User: The target is an ABM domain-containing protein from Gammaproteobacteria: MICVIATIKAKTDQRQALLVCIQDNLSNVHAEVGCVEYQPMVDTESSLGAQELDEDAVVMVEKWETMSDLNAHSVAPHMLDYREKVKDIVESVSLKVLTTA

My starting antibody Fv is: VH: QVQLVQSGGEVKKPGASVKVSCKASGYDSDGAVTSWVRQAPGQGLEWMGWILAYLDLTNYEQKFQGRVTMTTDTSTGTAYMELRSLTSDDTAVYYCARVGSSSSSSSTGNAMAVWGQGTTVTVSS VL: DIQLTQSPDSLAVSLGERATINCKSSQSLLNPPYKKDALAWYQQKPGQPPKLLIYWASSRFSGVPDRFSGSGSGTDFTLTISSLQAEDVAVYYCQQSLELTLTFGGGTKVDIK

Co-folded model of the target and the binder:
């Protein structure tokens, strides 16, 4: 089981456009071999004072059965198309690739 | 339209290494996947590996594993393929090709839509 | 690894006649998200790099004449040139991209009879 936390920072005022592109691609990703979870998430209000907020960020929460499945996802045709669609509205991407401790 | 321009042909001795460059004109995507394909004289096409520049992720054909290194320089839009421990069996034309289209119209199913002109590598004593 | 077998190895066809090239895969090439077969066809003329003709088994690439068509599904695929022209003399390759390790067919040389 491979967990991925991808923080995608949109350019100013572009987060909703980014979310549309991600949502349009969800069914393609969910049909991939080894996709266990693939969910876009945004900040929600909480009383936790340590919470970090970024109104321009979308956080992808992902789970893949194997590293080979994650690698195949990275070069899947719908992912190459998605990256082209969002290239001018994404400011940065950071990735954490994780397994159980 | 993206064009791929490769470095010039090379003559090498057995045991040497060769590093071929592949520069994209109008490089507008670091999400591109570059494949390297070779063709020995009178033979078919042989896939060697690909690199995804965005993640620096590589996948090499088993016969080249340990002898090949593929890299990118995203600041210049240049991909590199280095093949080490050359033998006469490595005499071939080496192509770079972009997997997928830089066009946003639709995915081409990881087909190689754009090809470099080829680089002839001759390995002789 | 997925193996591709092309037939015939060579083909001689009269100008204006139909040329048919087959590609057989060792396993299904169906891509689950796209529900299409991850099979491409390339044309290569002497001294030139390959050129993409067909992707997703049957989709013609931009600028490719409509005399070129791809068909088939699963494991059996066909490239058809409906009316062979002089400029179609080339070697044709099929290629699969379903797996991370890409593979080519052995090629089919097409000549004018």
């Amino acid at each position: 089981m491979i967990c991925v936390i991808a923080t995608i920072k949109a350019k100013t005022d572009q987060r909703q456009a980014l979310l549309v592109c991600i949502q349009d691609n969800l069914s393609n990703v969910h049909a991939e071999v080894g996709c266990v979870e693939y969910q876009p998430m945004v900040d929600t209000e909480s009383s936790l004072g340590a919470q970090e907020l970024d109104e321009d960020a979308v956080v992808m929460v992902e789970k893949w059965e194997t590293m080979s499945d994650l690698n195949a996802h990275s070069v899947a045709p719908h992912m190459l198309d998605y990256r082209e669609k969002v290239k001018d509205i994404v400011e940065s991407v950071s990735l954490k690739v994780l397994t159980t401790a | 339209q993206v064009q791929l321009v490769q470095s010039g042909g090379e003559v090498k001795k057995p045991g040497a290494s060769v590093k071929v460059s592949c520069k994209a004109s109008g490089y507008d995507s670091d999400g591109a996947v570059t494949s390297w394909v070779r063709q020995a004289p009178g033979q078919g096409l042989e896939w060697m590996g690909w690199i995804l520049a965005y993640l620096d992720l590589t996948n090499y054909e088993q016969k080249f594993q340990g002898r090949v290194t593929m890299t990118t320089d995203t600041s210049t839009g240049t991909a590199y393929m280095e093949l080490r421990s050359l033998t006469s069996d490595d005499t071939a034309v080496y192509y770079c090709a972009r997997v997928g289209s830089s066009s946003s119209s639709s995915s081409t199913g990881n087909a190689m839509a754009v090809w470099g002109q080829g680089t002839t590598v001759t390995v002789s004593s | 690894d997925i193996q591709l077998t092309q037939s015939p190895d060579s083909l001689a066809v009269s100008l204006g006649e139909r040329a048919t090239i087959n590609c057989k895969s060792s396993q299904s090439l169906l891509n689950p998200p796209y529900k299409k077969d991850a099979l491409a066809w390339y044309q290569q003329k002497p001294g030139q790099p390959p050129k993409l003709l067909i992707y997703w088994a049957s989709s013609r690439f931009s600028g490719v004449p409509d005399r070129f068509s791809g068909s088939g599904s699963g494991t059996d695929f066909t490239l058809t040139i409906s009316s062979l022209q002089a400029e179609d003399v080339a070697v044709y390759y099929c290629q699969q991209s379903l797996e991370l390790t890409l593979t080519f067919g052995g090629g089919t040389k097409v000549d004018i009879k």

Where does it sit?

Model: Mainly on a helical surface spanning Asn71 to Lys87, flanked by Asn28, Ala31 and Glu32 and the strand residues Val93 and Leu95. Antibody residues are marked HC (heavy chain) or LC (light chain) and numbered sequentially along each chain; unmarked residues are the target's. All structures and binding effects here are computed from modelled interfaces, not measured.

User: What does HC G31T+S101T with LC A38S+L100V do?

Model: HC Gly31 grazes Leu80 and Arg83, LC Leu100 rests on Asn71 and Ala72, and the other two lack steady contacts. The mutant scores level with the start. HC Thr31 hydrogen-bonds to Glu84, but LC Val100 keeps only Ala72 and three packing contacts vanish elsewhere, so gains and losses may cancel.

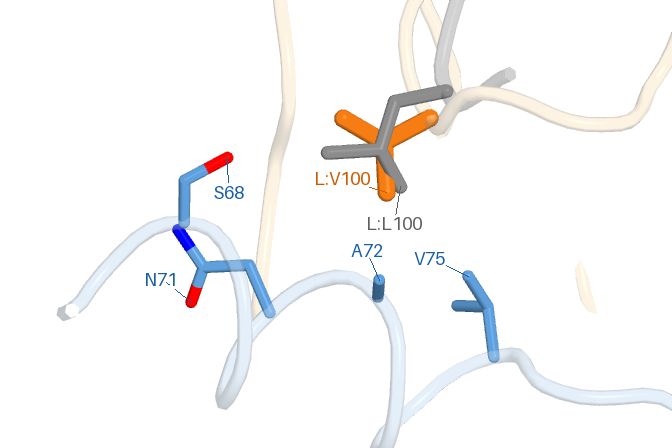
LC L100V beside target Ser68, Asn71, Ala72 and Val75, with the old side chain gray, the new orange and target residues blue. These views use one predicted model apiece and draw its polar contacts as dashes; the discussion ignores those that don't recur across predictions.

User: And HC G31T alone?

Model: Replacing that lightly touching CDR-H1 glycine leaves predicted binding essentially unchanged. The threonine packs on Arg83, perhaps offset by contacts lost elsewhere with Val93, Pro77 and His78.

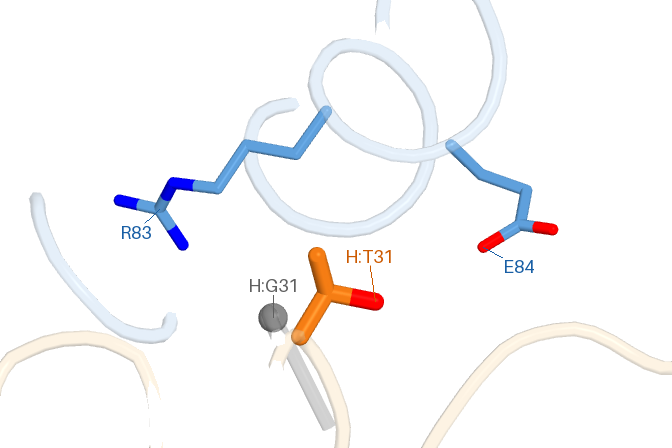
HC G31T beside Arg83 and Glu84.

User: HC L52G+Y54S+S102T with LC L100V?

Model: In CDR-H2, HC Leu52 covers Ser74 and Val75, and HC Tyr54 covers Arg83 and Val93. HC Ser102 brushes Glu84; LC Leu100 meets Asn71 and Ala72. This mutant scores far below the start, with no reliable placement. Stripping two large CDR-H2 side chains plausibly removes important packing.

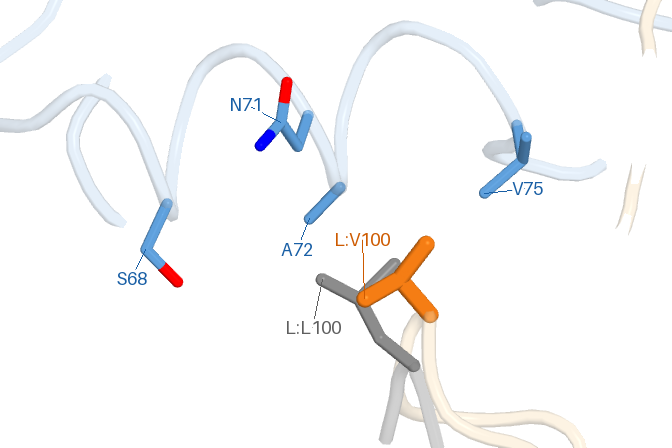
LC L100V near Ser68, Asn71, Ala72 and Val75.

User: HC D28S+G31T+S101T with LC L102Y?

Model: HC Asp28 skims Lys87 and HC Gly31 skims Leu80 and Arg83, while HC Ser101 and LC Leu102 have no steady partner. The combination is predicted to stabilize the complex and becomes the incumbent, the design to beat. HC Thr31 both packs on Arg83 and hydrogen-bonds to Glu84, and HC Thr101 grazes Asp81 and Glu84. Losing HC Asp28 may also ease repulsion near these acids, but no single mutation can take credit.

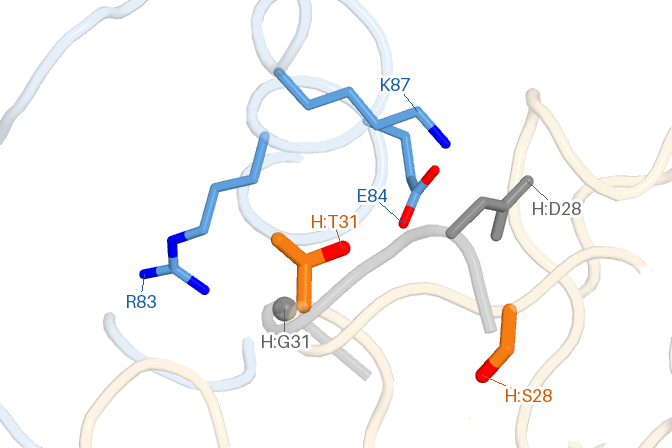
HC G31T and D28S near Arg83, Glu84 and Lys87.

User: HC Y54L+S103I+G109Y with LC P33R?

Model: HC Tyr54 lies against Arg83, HC Ser103 has no steady contact, HC Gly109 brushes Pro77, and LC Pro33 nestles against Asn28, Ala31, Glu32 and His78. By the model, this mutant is far less likely to bind. No dependable pose emerges; crowding or loss of the aromatic ring could be responsible.

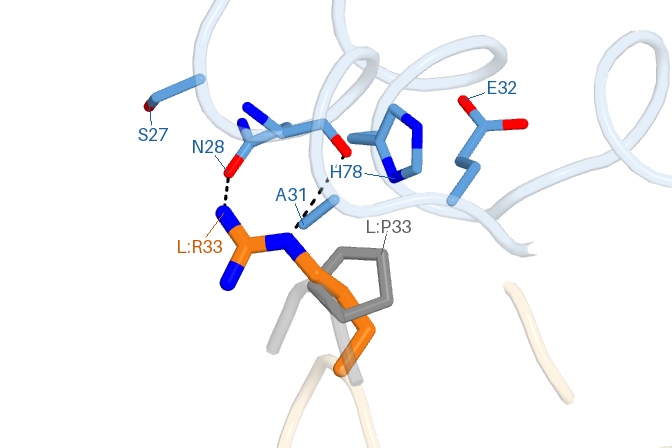
LC P33R near Ser27, Asn28, Ala31, Glu32 and His78.

User: What about HC S29P?

Model: HC Ser29 hydrogen-bonds to Glu84. The mutant ties with the incumbent in the prediction. Proline makes no steady contact, and HC Tyr27 loses its hydrogen bonds to Glu84 and Lys87, suggesting these bonds contribute little overall.

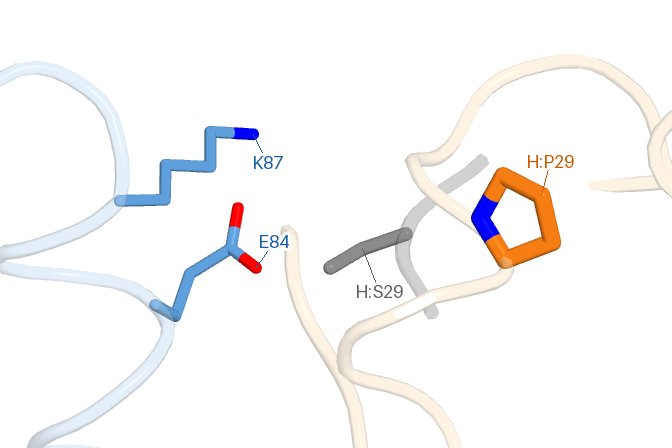
HC S29P beside Glu84 and Lys87.

User: HC Y54F+S106N?

Model: HC Tyr54 packs on Arg83; HC Ser106 has no steady partner. The pair comes out ahead in the prediction and is the new incumbent. HC Phe54 reaches Val93 as well as Arg83, while HC Asn106 stays unengaged. A ring without the hydroxyl may better suit valine and arginine's hydrocarbon stem, though neither mutation is tested alone.

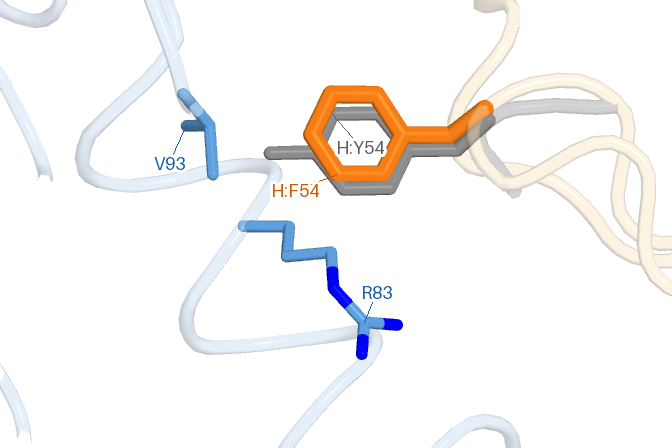
HC Y54F beside Arg83 and Val93.

User: LC L100A?

Model: This CDR-L3 leucine sits on Asn71 and Ala72. Shortening it is predicted to weaken binding. Alanine still touches both, and LC Pro32 gains Ala31. HC Tyr27 loses its hydrogen bonds, but that was tolerated earlier. The contacts leave the drop unexplained; less buried surface is one possibility.

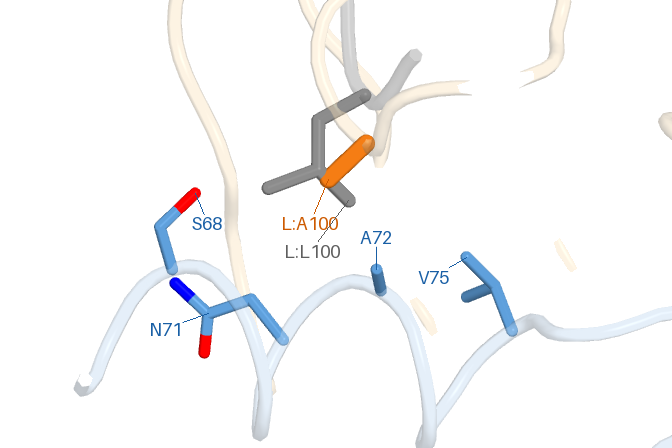
LC L100A near Ser68, Asn71, Ala72 and Val75.

User: HC L57H?

Model: HC Leu57, in CDR-H2, leans on Asn71. The mutant scores below the incumbent. Histidine keeps that packing and adds hydrogen bonds to Asn71 and Ser74, which may not repay the cost of pulling polar groups out of water.

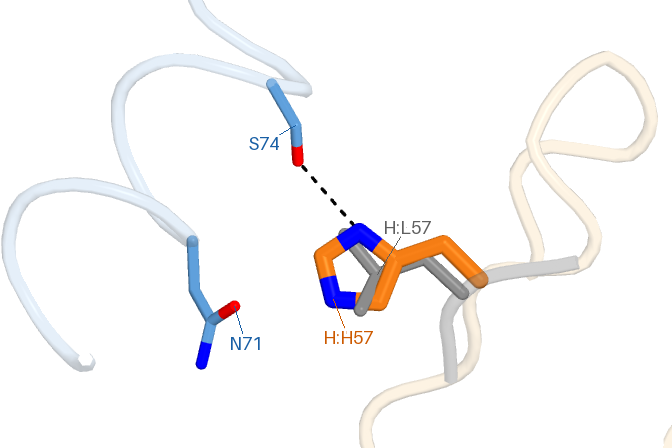
HC L57H beside Asn71 and Ser74.

User: HC Y27D+S103A?

Model: HC Tyr27 hydrogen-bonds to Glu84 and Lys87 and packs on the latter; HC Ser103 now bonds to and packs on Glu84. Predicted binding hardly moves. HC Asp27 has no steady contact and HC Ala103 keeps only the packing, so these polar links again look dispensable.

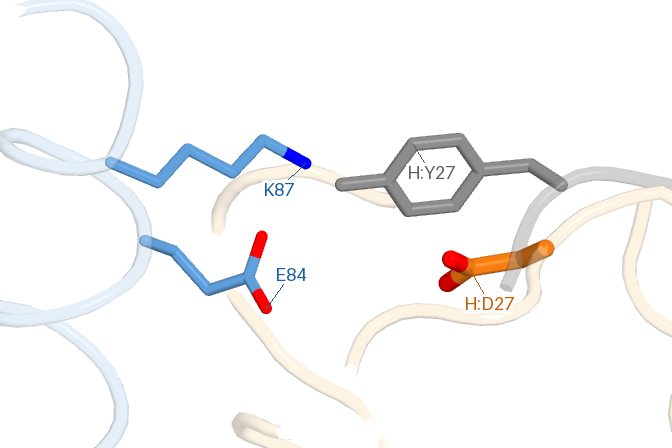
HC Y27D beside Glu84 and Lys87.

User: HC F54L+S102A+S103L+N110D?

Model: HC Phe54 covers Arg83 and Val93, HC Ser102 grazes Asp81 and Glu84, and HC Ser103 bonds to Glu84. HC Asn110 hydrogen-bonds to the Val75 backbone and rests on Pro77. The set is predicted to destabilize the complex severely, and no convincing pose remains. Possible causes include the missing ring and aspartate's inability to donate a hydrogen bond as asparagine can.

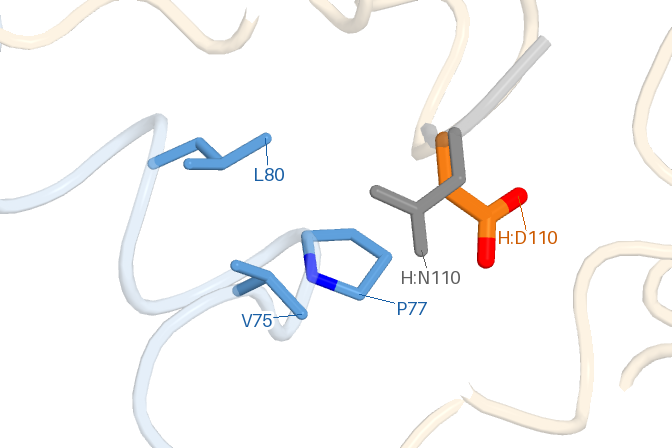
HC N110D near Val75, Pro77 and Leu80.

User: HC L57P?

Model: This replaces the leucine packed on Asn71, and comes out behind in the prediction. Proline only brushes Ser74. With histidine also losing, leucine's combination of reach and nonpolar character seems useful here.

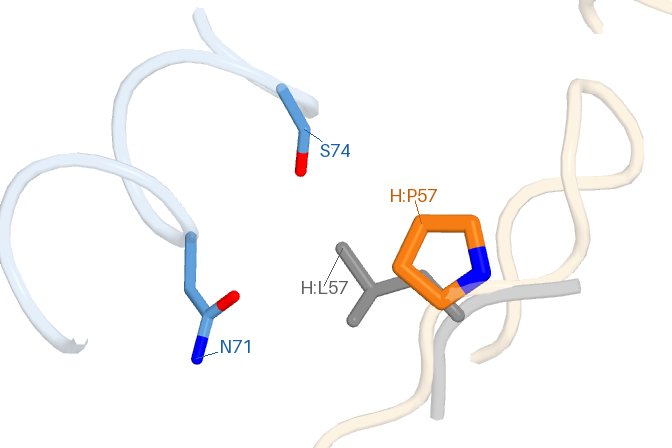
HC L57P beside Asn71 and Ser74.

User: HC S29T+L52F+L55I+S103N?

Model: HC Ser29 and HC Ser103 bond to Glu84, HC Leu52 covers Ser74 and Val75, and HC Leu55 skims Ser74, Arg83 and Leu95. The mutant scores far below the incumbent. HC Phe52 additionally reaches Leu80 and Arg83, but HC positions 29, 31 and 103 all lose their Glu84 bonds. The larger ring might displace neighboring loops, though blame cannot be assigned.

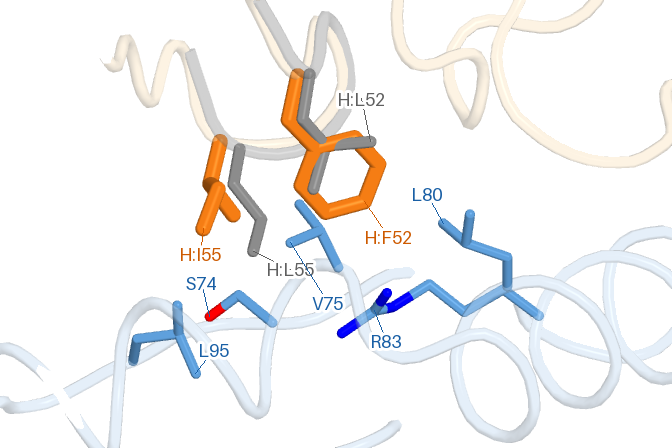
HC L52F and L55I near Ser74, Val75, Leu80, Arg83 and Leu95.

User: HC Y27Q+T31K+F54D+S107G?

Model: HC Tyr27 engages Glu84 and Lys87, HC Thr31 engages Arg83 and Glu84, HC Phe54 spans Arg83 and Val93, and HC Ser107 bonds to Asp81. By the model, the mutant is less likely to bind. HC Lys31 keeps only Arg83, HC Asp54 just grazes it, and the other two disengage. The accumulated losses probably explain the decline.

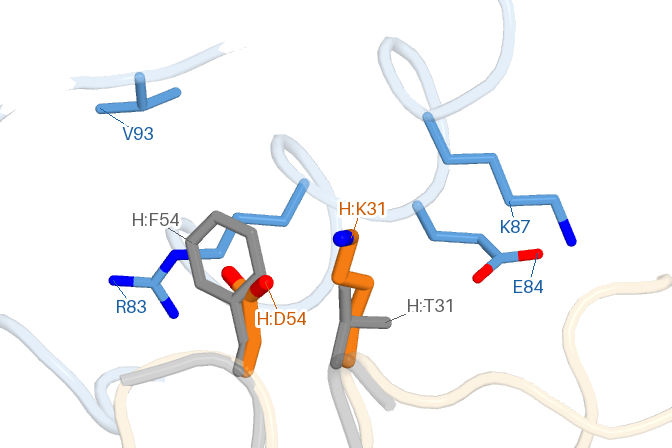
HC T31K and F54D near Arg83, Glu84, Lys87 and Val93.

User: LC P33V?

Model: In the incumbent, this CDR-L1 proline contacts Ala31, Glu32 and His78. The mutation is predicted to strengthen binding and is carried forward. Valine keeps all three and recovers Asn28, so a compact, branched side chain seems to fill this spot better.

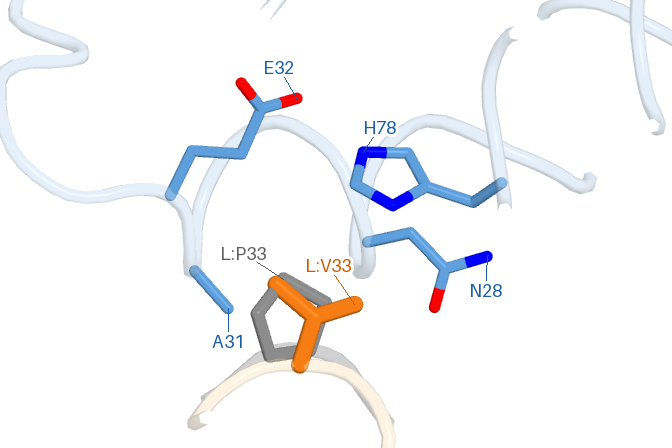
LC P33V beside Asn28, Ala31, Glu32 and His78.

User: HC V33E+F54S?

Model: HC Val33 packs on Val75 and Leu80, and HC Phe54 on Arg83 and Val93. The pair comes out far behind in the prediction. HC Glu33 retains only Val75 and HC Ser54 scarcely reaches Arg83, although HC Ser103 gains a Glu84 bond. Putting charge against a nonpolar patch while removing the ring is probably costly.

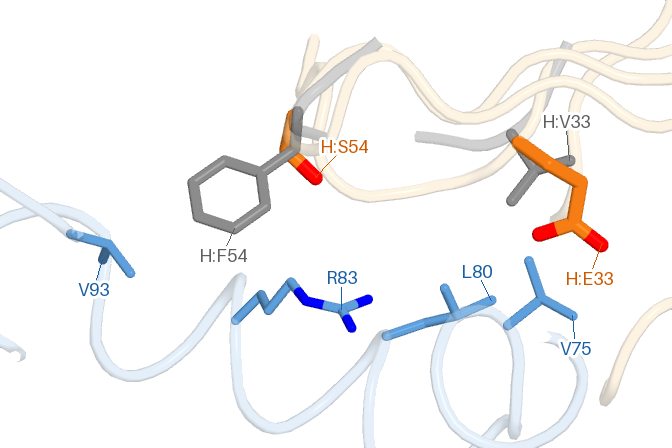
HC V33E and F54S near Val75, Leu80, Arg83 and Val93.

User: HC F54E+S107D+N110M with LC L100E?

Model: HC Phe54 covers Arg83 and Val93, HC Ser107 bonds to Asp81, HC Asn110 holds the Val75 backbone and Pro77, and LC Leu100 meets Asn71 and Ala72. Together the mutations are predicted to weaken binding sharply. HC Glu54 forms a salt bridge with Arg83, LC Glu100 bonds to Ser68, and HC Met110 adds packing. Those gains apparently cannot replace the Val93 contact and the Asp81 and Val75 bonds, and Asp81 may repel HC Asp107.

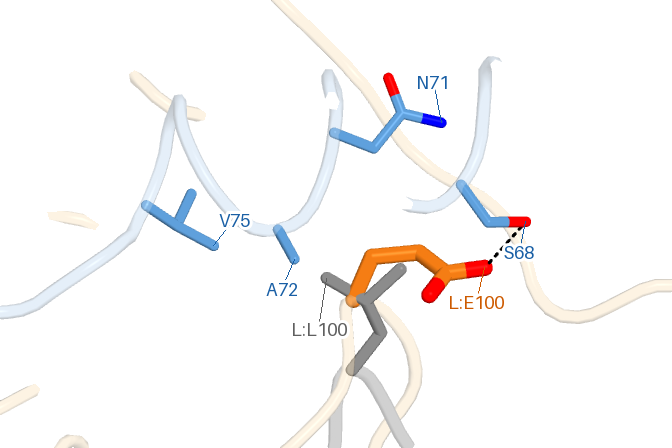
LC L100E near Ser68, Asn71, Ala72 and Val75.

User: HC Y27F+F54G+L57M with LC Y34W?

Model: HC Tyr27 engages Glu84 and Lys87, HC Phe54 covers Arg83 and Val93, and HC Leu57 meets Asn71. LC Tyr34 packs on Pro77 and His78 and bonds to Asp81. The mutant scores far below the incumbent. HC Met57 adds Ser74, but HC Phe27 only brushes Lys87, HC Gly54 loses contact, and LC Trp34 keeps just Pro77. Weakening two separate patches is a likely cause.

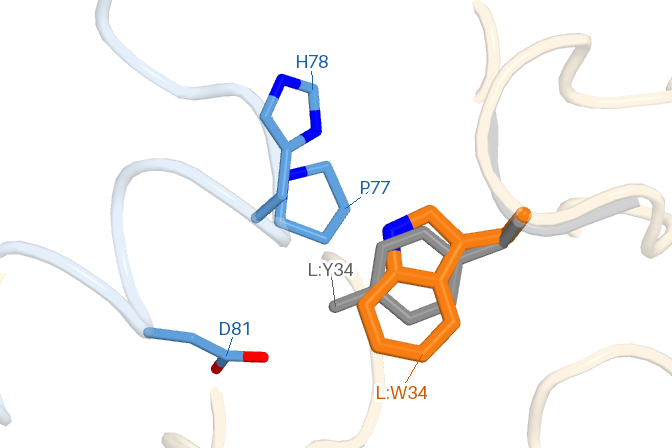
LC Y34W beside Pro77, His78 and Asp81.

User: Which design leads overall, and what does this target want?

Model: The leader carries HC D28S+G31T+Y54F+S101T+S106N and LC P33V+L102Y. It scores far above the start, with a moderately confident predicted interface: VH: QVQLVQSGGEVKKPGASVKVSCKASGYSSDTAVTSWVRQAPGQGLEWMGWILAFLDLTNYEQKFQGRVTMTTDTSTGTAYMELRSLTSDDTAVYYCARVGTSSSSNSTGNAMAVWGQGTTVTVSS VL: DIQLTQSPDSLAVSLGERATINCKSSQSLLNPVYKKDALAWYQQKPGQPPKLLIYWASSRFSGVPDRFSGSGSGTDFTLTISSLQAEDVAVYYCQQSLELTYTFGGGTKVDIK

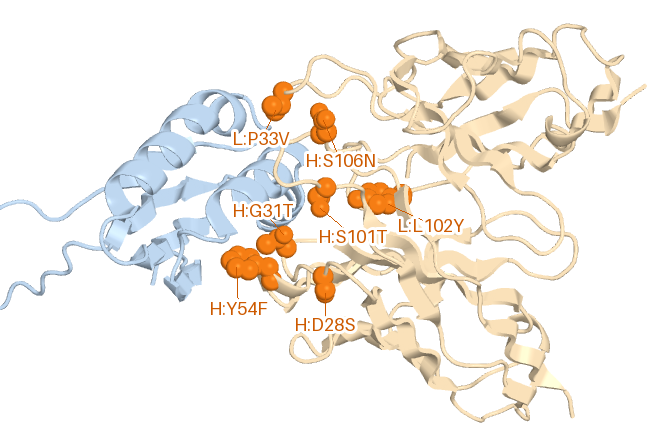
The final complex, with the target pale blue, the antibody pale orange and side chains changed from the start as orange spheres.

The predictions favor nonpolar packing around Val75, Pro77 and Leu80, supplied by HC Val33, HC Trp50, HC Leu52, LC Tyr34 and LC Trp56. They favor valine at LC 33, and leucine at HC 57 and LC 100 against Asn71. Phenylalanine suits HC 54, over Arg83 and Val93; every nonaromatic replacement loses, although always alongside other mutations.

Neutral hydrogen-bond donors complete the modelled interface: HC Thr31 to Glu84, HC Ser107 and LC Tyr34 to Asp81, and HC Asn110 to the Val75 backbone. The bonds from HC 27, 29 and 103 look more expendable. The predictions discourage shrinking the packing residues, placing charge against the nonpolar patch, and trading a good hydrophobic fit for extra hydrogen bonds or a salt bridge.